Editing a nanobody against a BrnT family toxin

Target, a BrnT family toxin from an unclassified Sphingobium (possibly one domain of the protein): MRIEYDPSKRQKTLDARGLDFESIVMMFDRFHLIRTDERKDYGEVRYIMLGLLDERPVICVWTPRGDAIRVISMRIADDDEREIYWRELDRSR

Starting nanobody, numbered sequentially rather than by an antibody scheme: DVQLVESGGGLVQPGGSLRLSCAASESISRFESMAWYRQGPGEQRELVAVIIFDGTALYADSVKGRFTISRDNAKNMVYLLMSNLRPEDTAVYYCNRNRRSPWGQGTQVTVSS

The predicted pose of the binder on its target:
């Protein structure tokens, strides 16, 4: 799975949050929830993924780009999002 | 619990094609994503393809351009169309939701010259 991103944004996110955009591939291998990002008209379809990295719930915004995935942003889930993650994982059993 | 049953595997020559099917016991329209995984002899189970709720598909680099994942929400089916098969595609193939237990029995694909 090929990953694209803005290199300076990737570095800023890694430095500030300890989250690497390349790690999105690992999020697809764990329980995750995905919604279309409808906060704006971006001129493209964007997705919001609530998934797991290093056993921590993480929010990742991404979009498909041909045969690649472009990562837009990545952050640690807040308390409400974390609660949703564990609740939905438990319900999916 | 949703039951998932894989089928369509078999023995095929290199360059051949197979279509795997995954039948779900409940409506799959409620699932955010579905995936195919495979496990070769002595290997860990690896992600092959993901299809999300709107039909958007993502593929492992090793199968890109050769495999196609699809879903039919009306029939509660997920498919994996495999083309131009290679010996390294030999594995048991599993359909699943985000690596959730329990796994189905899987379906064996063997590519042998």
């Amino acid at each position: 799975m090929r990953i694209e991103y803005d290199p300076s944004k990737r570095q800023k996110t890694l430095d500030a949050r300890g989250l690497d955009f390349e790690s999105i591939v690992m999020m697809f291998d764990r329980f995750h929830l995905i919604r279309t990002d409808e906060r704006k008209d971006y001129g493209e379809v964007r997705y919001i993924m609530l998934g797991l990295l290093d056993e921590r719930p993480v929010i990742c915004v991404w979009t498909p780009r041909g045969d690649a995935i472009r990562v837009i942003s990545m952050r640690i889930a807040d308390d409400d999002e974390r609660e949703i993650y564990w609740r939905e994982l438990d319900r999916s059993r | 619990d949703v039951q998932l049953v894989e089928s369509g595997g078999g023995l095929v020559q290199p360059g051949g094609s197979l279509r795997l099917s995954c039948a779900a016991s409940e409506s799959i329209s409620r699932f955010e994503s579905m995936a195919w995984y495979r496990q070769g002899p002595g290997e860990q189970r690896e992600l092959v393809a993901v299809i999300i709720f709107d039909g958007t598909a993502l593929y492992a680099d090793s199968v890109k351009g050769r495999f196609t994942i699809s879903r039919d929400n009306a029939k509660n089916m997920v498919y994996l169309l495999m083309s131009n098969l290679r010996p390294e595609d030999t594995a048991v193939y599993y359909c699943n939701r985000n690596r959730r237990s329990p796994w189905g029995q899987g379906t064996q694909v063997t590519v042998s010259s």

All structures and binding outcomes described here were computed, not measured.

1. The first mutant carried Arg100Leu in CDR3, where the arginine only grazed the target's Phe31, Leu89 and Ser92. It outperformed the starting nanobody in silico and became the parent sequence. Leu100 packed against the target's Phe31 and Leu89, and the nanobody's Asp61 gained a hydrogen bond to the backbone of target Arg2. A charged side chain probably suited this greasy patch poorly, so removing it may have mattered as much as the new packing.

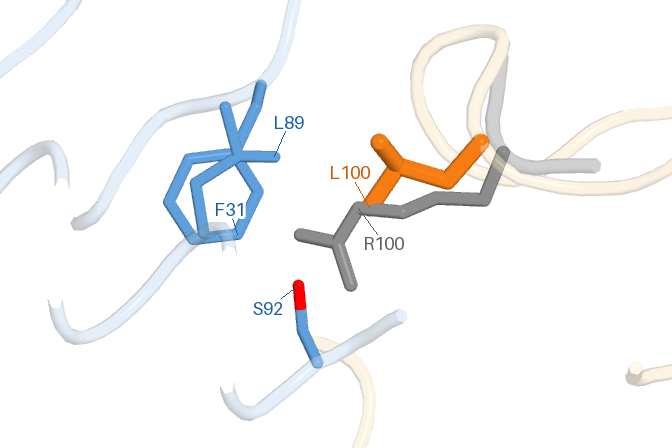
Arg100Leu is shown with the old side chain in gray, the new one in orange and the target's Phe31, Leu89 and Ser92 in blue. In every panel, a dashed line is a polar contact in that particular model; some don't hold up in repeat predictions, and the text doesn't count them.

2. Ser33Thr/Leu58Gly changed a CDR1 serine that hydrogen-bonded to the target's His32 and a CDR2 leucine that rested on the target's Met1, Phe28, Trp62 and Ile69. The mutant scored far below the parent sequence and was discarded. It could not be placed reliably on the target. Glycine would leave the hydrophobic cluster unfilled, a plausible cause, although this pair alone could not separate the edits.

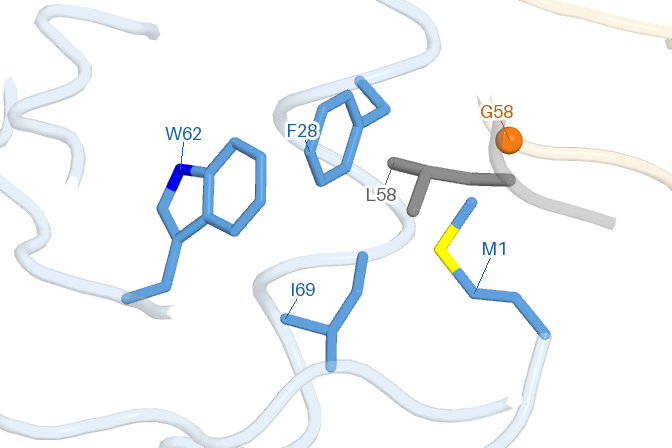
Leu58Gly is shown with the target's Met1, Phe28, Trp62 and Ile69.

3. Ser33Thr was then made alone, at the serine bonded to the target's His32. Predicted binding was about the same, and the parent sequence stayed. Threonine preserved the hydrogen bond and added some packing on the histidine. Its extra methyl group was apparently tolerated, which pointed to Leu58Gly as the damaging edit in the previous mutant.

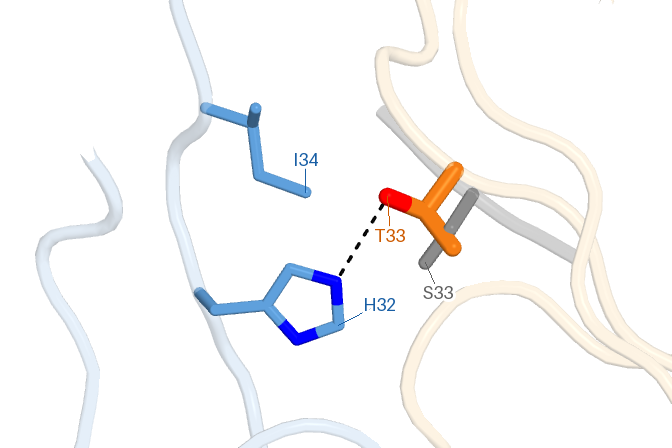
Ser33Thr is shown with the target's His32 and Ile34.

4. Arg99Thr replaced a CDR3 arginine that lay against the target's Asp29 and formed a salt bridge with it. This mutant scored level with the parent sequence and was not kept. Thr99 made a hydrogen bond to the backbone of that aspartate instead. The salt bridge therefore seemed replaceable, as is common for charge pairs that must compete with water.

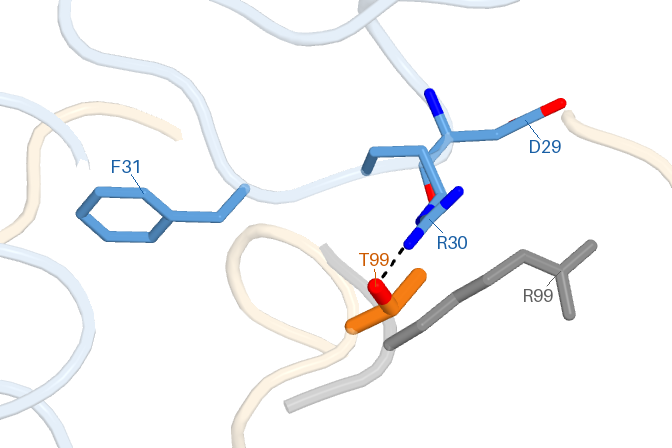
Arg99Thr is shown with the target's Asp29, Arg30 and Phe31.

5. Leu58Tyr/Tyr59Trp enlarged neighboring CDR2 residues. The leucine sat against the target's Met1, Phe28, Trp62 and Ile69, while the tyrosine merely brushed Met1. The pair was predicted to destabilize the complex and was dropped. Tyr58 reached the same partners as leucine, and Trp59 formed a backbone-to-backbone hydrogen bond with target Met1. The contacts did not explain the decline, though either larger ring may have fitted awkwardly.

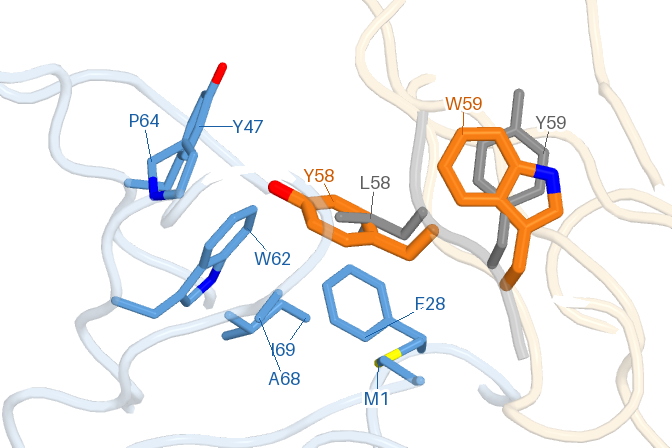
Leu58Tyr/Tyr59Trp is shown with target residues including Met1, Phe28, Trp62 and Ile69.

6. Ser33Thr/Leu58Arg again altered the serine bonded to the target's His32 and the leucine in the cluster around the target's Phe28 and Trp62. The mutant was expected to be a much weaker binder, so the parent sequence was retained. No dependable model of the complex emerged. Since Ser33Thr alone had been neutral, arginine was the likely cause: a long, charged side chain is costly to bury among nonpolar groups.

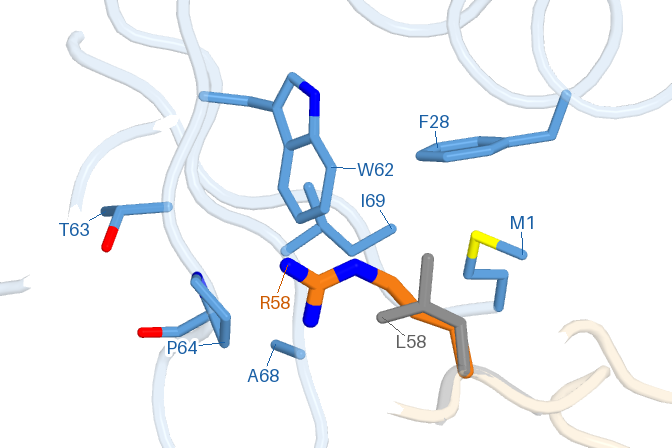
Leu58Arg is overlaid on the parent's pose, near the target's Met1, Phe28, Trp62 and Ile69.

7. Phe53Tyr added a hydroxyl to a CDR2 ring that leaned on Ile34, in a strand of the target. The edit made no appreciable difference in silico and was not carried forward. Tyrosine packed on the same isoleucine, suggesting that the ring supplied the contact and the hydroxyl neither helped nor interfered.

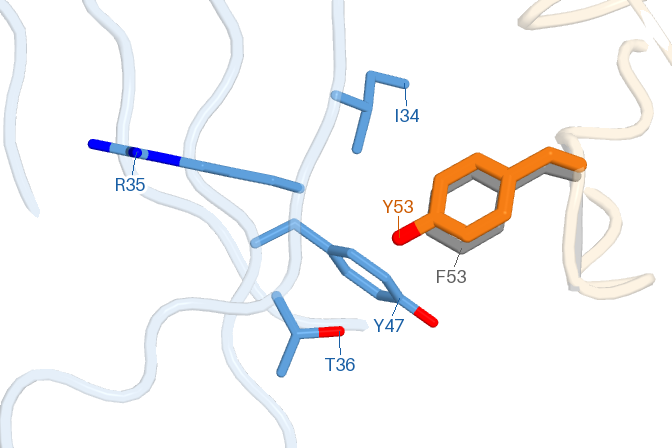
Phe53Tyr is shown with the target's Ile34, Arg35, Thr36 and Tyr47.

8. Phe31Leu/Ser33Thr combined edits in CDR1. The nanobody's Phe31 had no consistent contact with the target, and its Ser33 hydrogen-bonded to target His32. This mutant scored above the parent sequence and replaced it. Thr33 kept the bond and packed on the histidine, while Leu31 still made no lasting contact. Because Ser33Thr had been neutral by itself, the gain seemed to need Phe31Leu, alone or in combination. An effect on loop shape was possible, but the contacts gave no explanation.

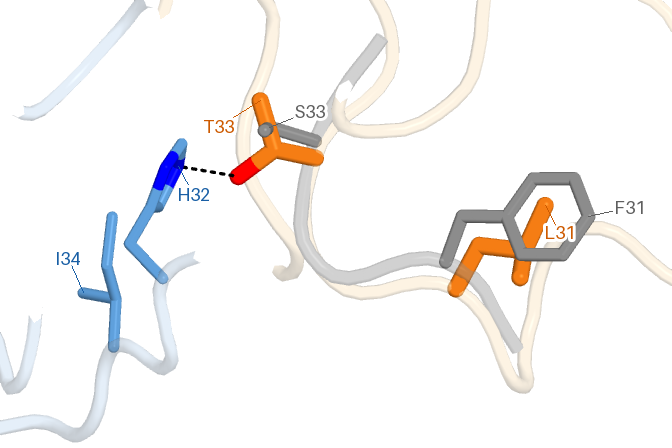
Phe31Leu/Ser33Thr is shown with the target's His32 and Ile34.

9. Arg97Ser shortened a CDR3 residue that hydrogen-bonded to the backbone of the target's Ser92. The edit was predicted to stabilize the complex, and the mutant became the parent sequence. Ser97 had no regular partner on the target, but other contacts shifted. The nanobody's Thr33 now packed on target Ile34, its framework Tyr37 bonded to the backbone of target Phe28, and its Leu47 met target Met1. Its Ile52, Leu58 and Asn98 lost packing on target Ile34, Phe28 and Phe31, respectively. Removing the bulky arginine may have let the nanobody settle more favorably.

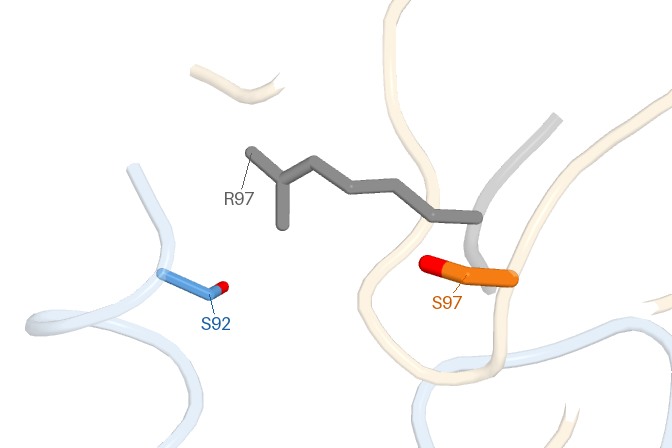
Arg97Ser is shown with the target's Ser92.

10. Phe53Tyr/Leu100Gly changed the ring lying on the target's Ile34 and Arg35 and the leucine lying on the target's Arg30 and Phe31. The mutant was expected to bind about as well as the parent sequence, which remained in place. Tyr53 kept its packing and added hydrogen bonds to the side chain and backbone of target Thr36, whereas Gly100 lost steady contact. Gains and losses may have cancelled, or the leucine's packing may never have been essential.

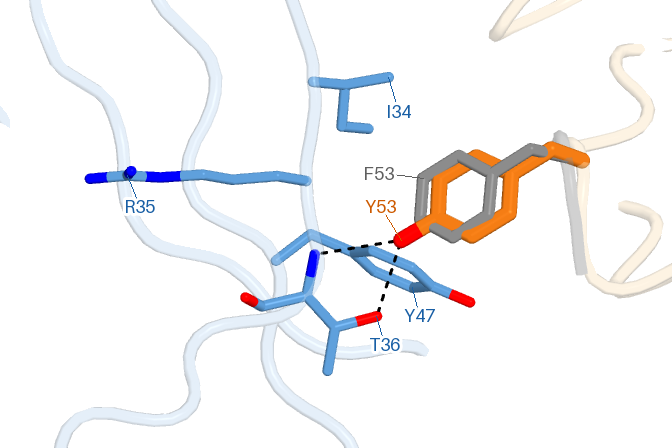
Phe53Tyr is shown with the target's Ile34, Arg35, Thr36 and Tyr47.

11. Leu58Val trimmed the side chain that now contacted the target's Met1, Trp62 and Ile69. It underperformed in silico and was set aside. Valine still touched the methionine and isoleucine but no longer reached the tryptophan, and the nanobody's Lys64 lost its hydrogen bond to the backbone of target Asp67. Hydrophobicity alone was apparently not enough here, and leucine's extra reach probably mattered.

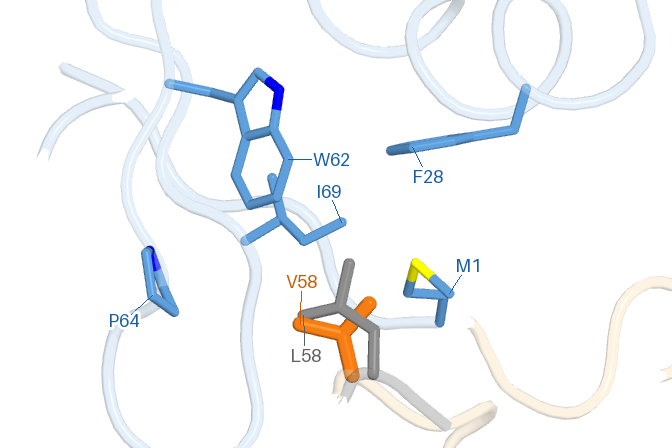
Leu58Val is shown with target residues including Met1, Trp62 and Ile69.

12. Val50Arg/Phe53Glu put charges into CDR2, where the valine packed on the target's Phe28 and the phenylalanine on the target's Ile34 and Arg35. This mutant fell far below the parent sequence in predicted binding and was rejected. Its position on the target could not be modelled with confidence. Both edits exchanged nonpolar packing for groups that prefer water, so either or both could have been responsible.

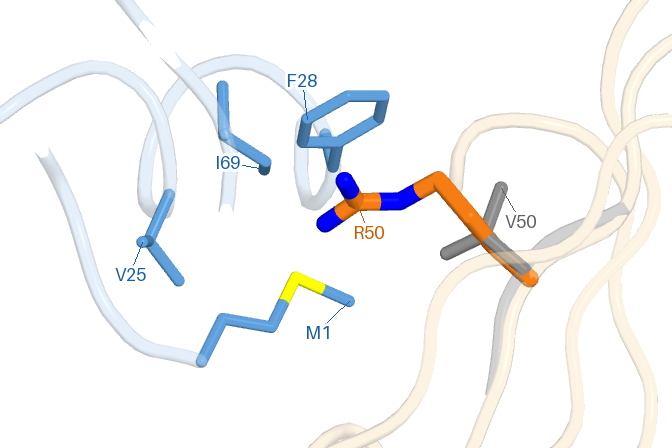
Val50Arg is overlaid on the parent's pose, near the target's Met1, Val25, Phe28 and Ile69.

13. Glu32Asp/Arg99Gly shortened residues in CDR1 and CDR3. The glutamate packed on the target's Leu33 and bonded to the backbone of Ile34, while the arginine by now lay on the target's Phe31 and Ser92 and formed a salt bridge with Glu88. The mutant was expected to be a stronger binder and became the parent sequence. Asp32 kept the glutamate's contacts and added packing on target Ile34, and Gly99 made a backbone-to-backbone hydrogen bond with target Phe31. The framework residues Tyr37 and Leu47 gained packing on target Asp29 and Phe28, respectively. Shorter side chains may have allowed a closer fit, but neither edit could be credited separately.

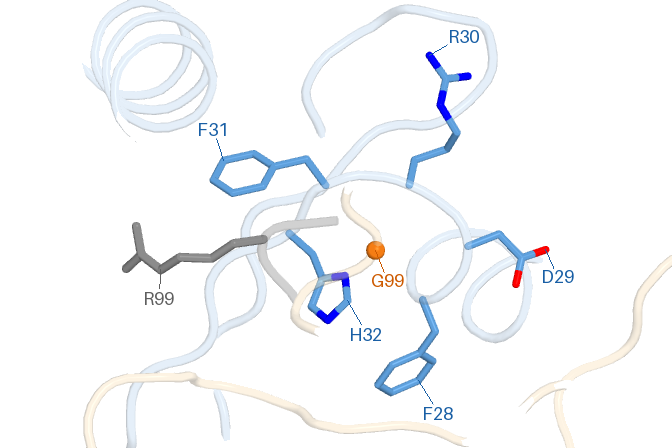
Arg99Gly is shown with the target's Phe28 through His32, with the earlier nanobody overlaid on the mutant's pose.

14. Leu58Tyr was made on its own, replacing the leucine nestled against the target's Met1, Trp62 and Ile69. It was predicted to destabilize the complex severely and was not adopted. The mutant had no trustworthy bound arrangement. Together with the glycine, arginine and valine results, this suggested a site selective for both size and polarity, where tyrosine was probably too bulky.

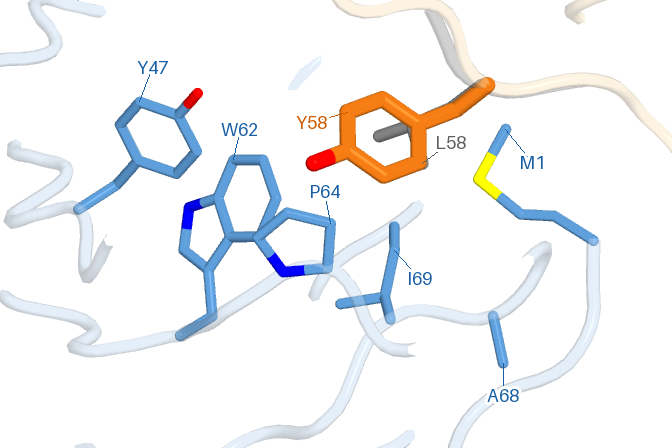
Leu58Tyr is overlaid on the parent's pose, near target residues including Met1, Trp62 and Ile69.

15. Gly99Asn restored a side chain to the CDR3 residue whose backbone bonded to that of the target's Phe31. The mutant scored about even with the parent sequence, which was kept. Asn99 gave up that bond and packed on target Ser92, while the nanobody's Leu100 picked up target Asp29 and Arg30. The loop seemed able to trade one set of contacts for another, so glycine was not strictly required.

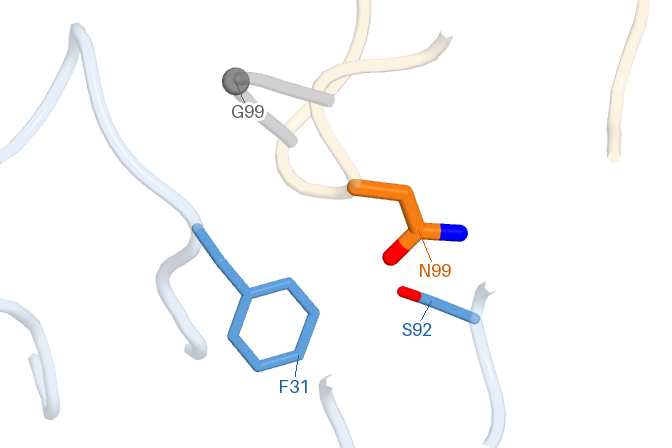
Gly99Asn is shown with the target's Phe31 and Ser92, with the earlier nanobody overlaid on the mutant's pose.

16. Asn98Ser/Gly99Ala altered adjacent CDR3 residues. The asparagine packed on the target's Phe31 and was hydrogen-bonded to His32, largely through backbone atoms, and the glycine bonded to the backbone of target Phe31. The mutant underperformed by a wide margin in silico and was discarded. Ser98 retained much of the bonding to the histidine, while Ala99 lost the glycine's bond and pressed on target Asp29 and Arg30. The nanobody's Tyr37 lost its hold on target Asp29, and its Leu47 came off target Met1. The pair may have unseated these framework contacts, though each edit's share was unclear.

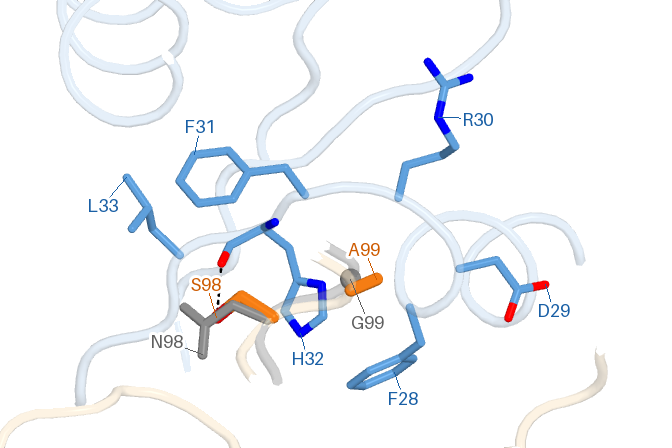
Asn98Ser/Gly99Ala is shown with the target's Phe28 through Leu33.

17. Gly99Ser changed only the glycine bonded to the backbone of the target's Phe31. This mutant was expected to be a weaker binder, and the parent sequence stood. Serine bonded to the backbone of target Phe28 and, like alanine, packed on Asp29 and Arg30. The same framework contacts, from Tyr37 and Leu47, disappeared. A side chain lodged here probably got in their way, whereas asparagine had avoided most of the disruption by lying toward target Ser92.

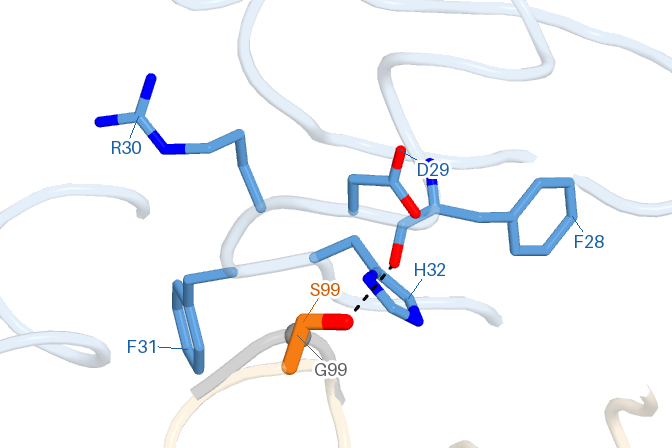
Gly99Ser is shown with the target's Phe28 through His32.

18. Tyr59Arg replaced a CDR2 residue that scarcely reached the target's Met1. The edit left the predicted stability of the complex essentially unchanged and was not kept. Arg59 packed on target Asp67 and formed a salt bridge and a hydrogen bond with it, but the nanobody's Asp61 lost its contacts with target Met1 and Arg2. The new charge pair may simply have offset those losses.

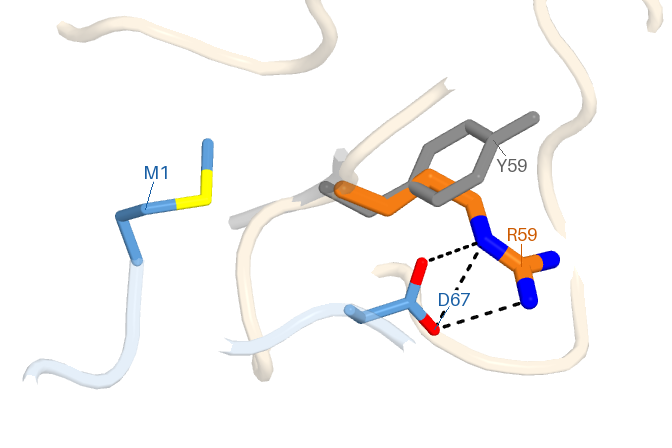
Tyr59Arg is shown with the target's Met1 and Asp67.

The best design overall was mutant 13, which carried Phe31Leu/Glu32Asp/Ser33Thr/Arg97Ser/Arg99Gly/Arg100Leu. It scored far above the starting nanobody, and its interface was predicted with confidence.

Final sequence: DVQLVESGGGLVQPGGSLRLSCAASESISRLDTMAWYRQGPGEQRELVAVIIFDGTALYADSVKGRFTISRDNAKNMVYLLMSNLRPEDTAVYYCNSNGLSPWGQGTQVTVSS

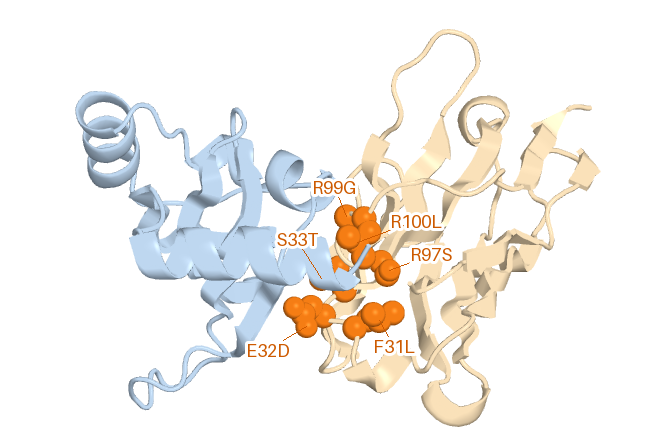
The final complex is shown with the target in pale blue, the nanobody in pale orange and the side chains that differ from the start as orange spheres.

Against this target, the predictions favored a well-fitted hydrophobic core. The clearest preference was for leucine at nanobody position 58, against the target's Met1, Trp62 and Ile69, where every smaller, larger or charged replacement tried fared worse. The nanobody's Leu47 and Val50 extended this nonpolar surface over target Phe28. At position 53, either phenylalanine or tyrosine suited the target strand at Ile34 and Arg35. Charging positions 50 and 53 together was strongly disfavored.

Around that core, the predictions favored compact residues that hydrogen-bonded to the target, often to its backbone. The nanobody's Asp32, Thr33, Asn98 and Gly99 held the target stretch from Phe31 to Ile34. Its Tyr37 bonded to target Phe28 and Asp29, its Asp54 and Thr56 to target Tyr47, and its Asp61 and Lys64 to target Arg2 and Asp67, although the positions in this last group were never edited. Leucine at position 31 accompanied a gain without consistently touching the target.

In CDR3, the predictions favored serine over arginine at 97 and leucine over arginine at 100, with glycine or asparagine at 99. They argued against serine at 99, against Asn98Ser/Gly99Ala, and more generally against displacing Tyr37 and Leu47 from the target. Salt bridges from positions 59 and 99 brought no evident advantage, so the predictions favored shape and packing over added charge pairs.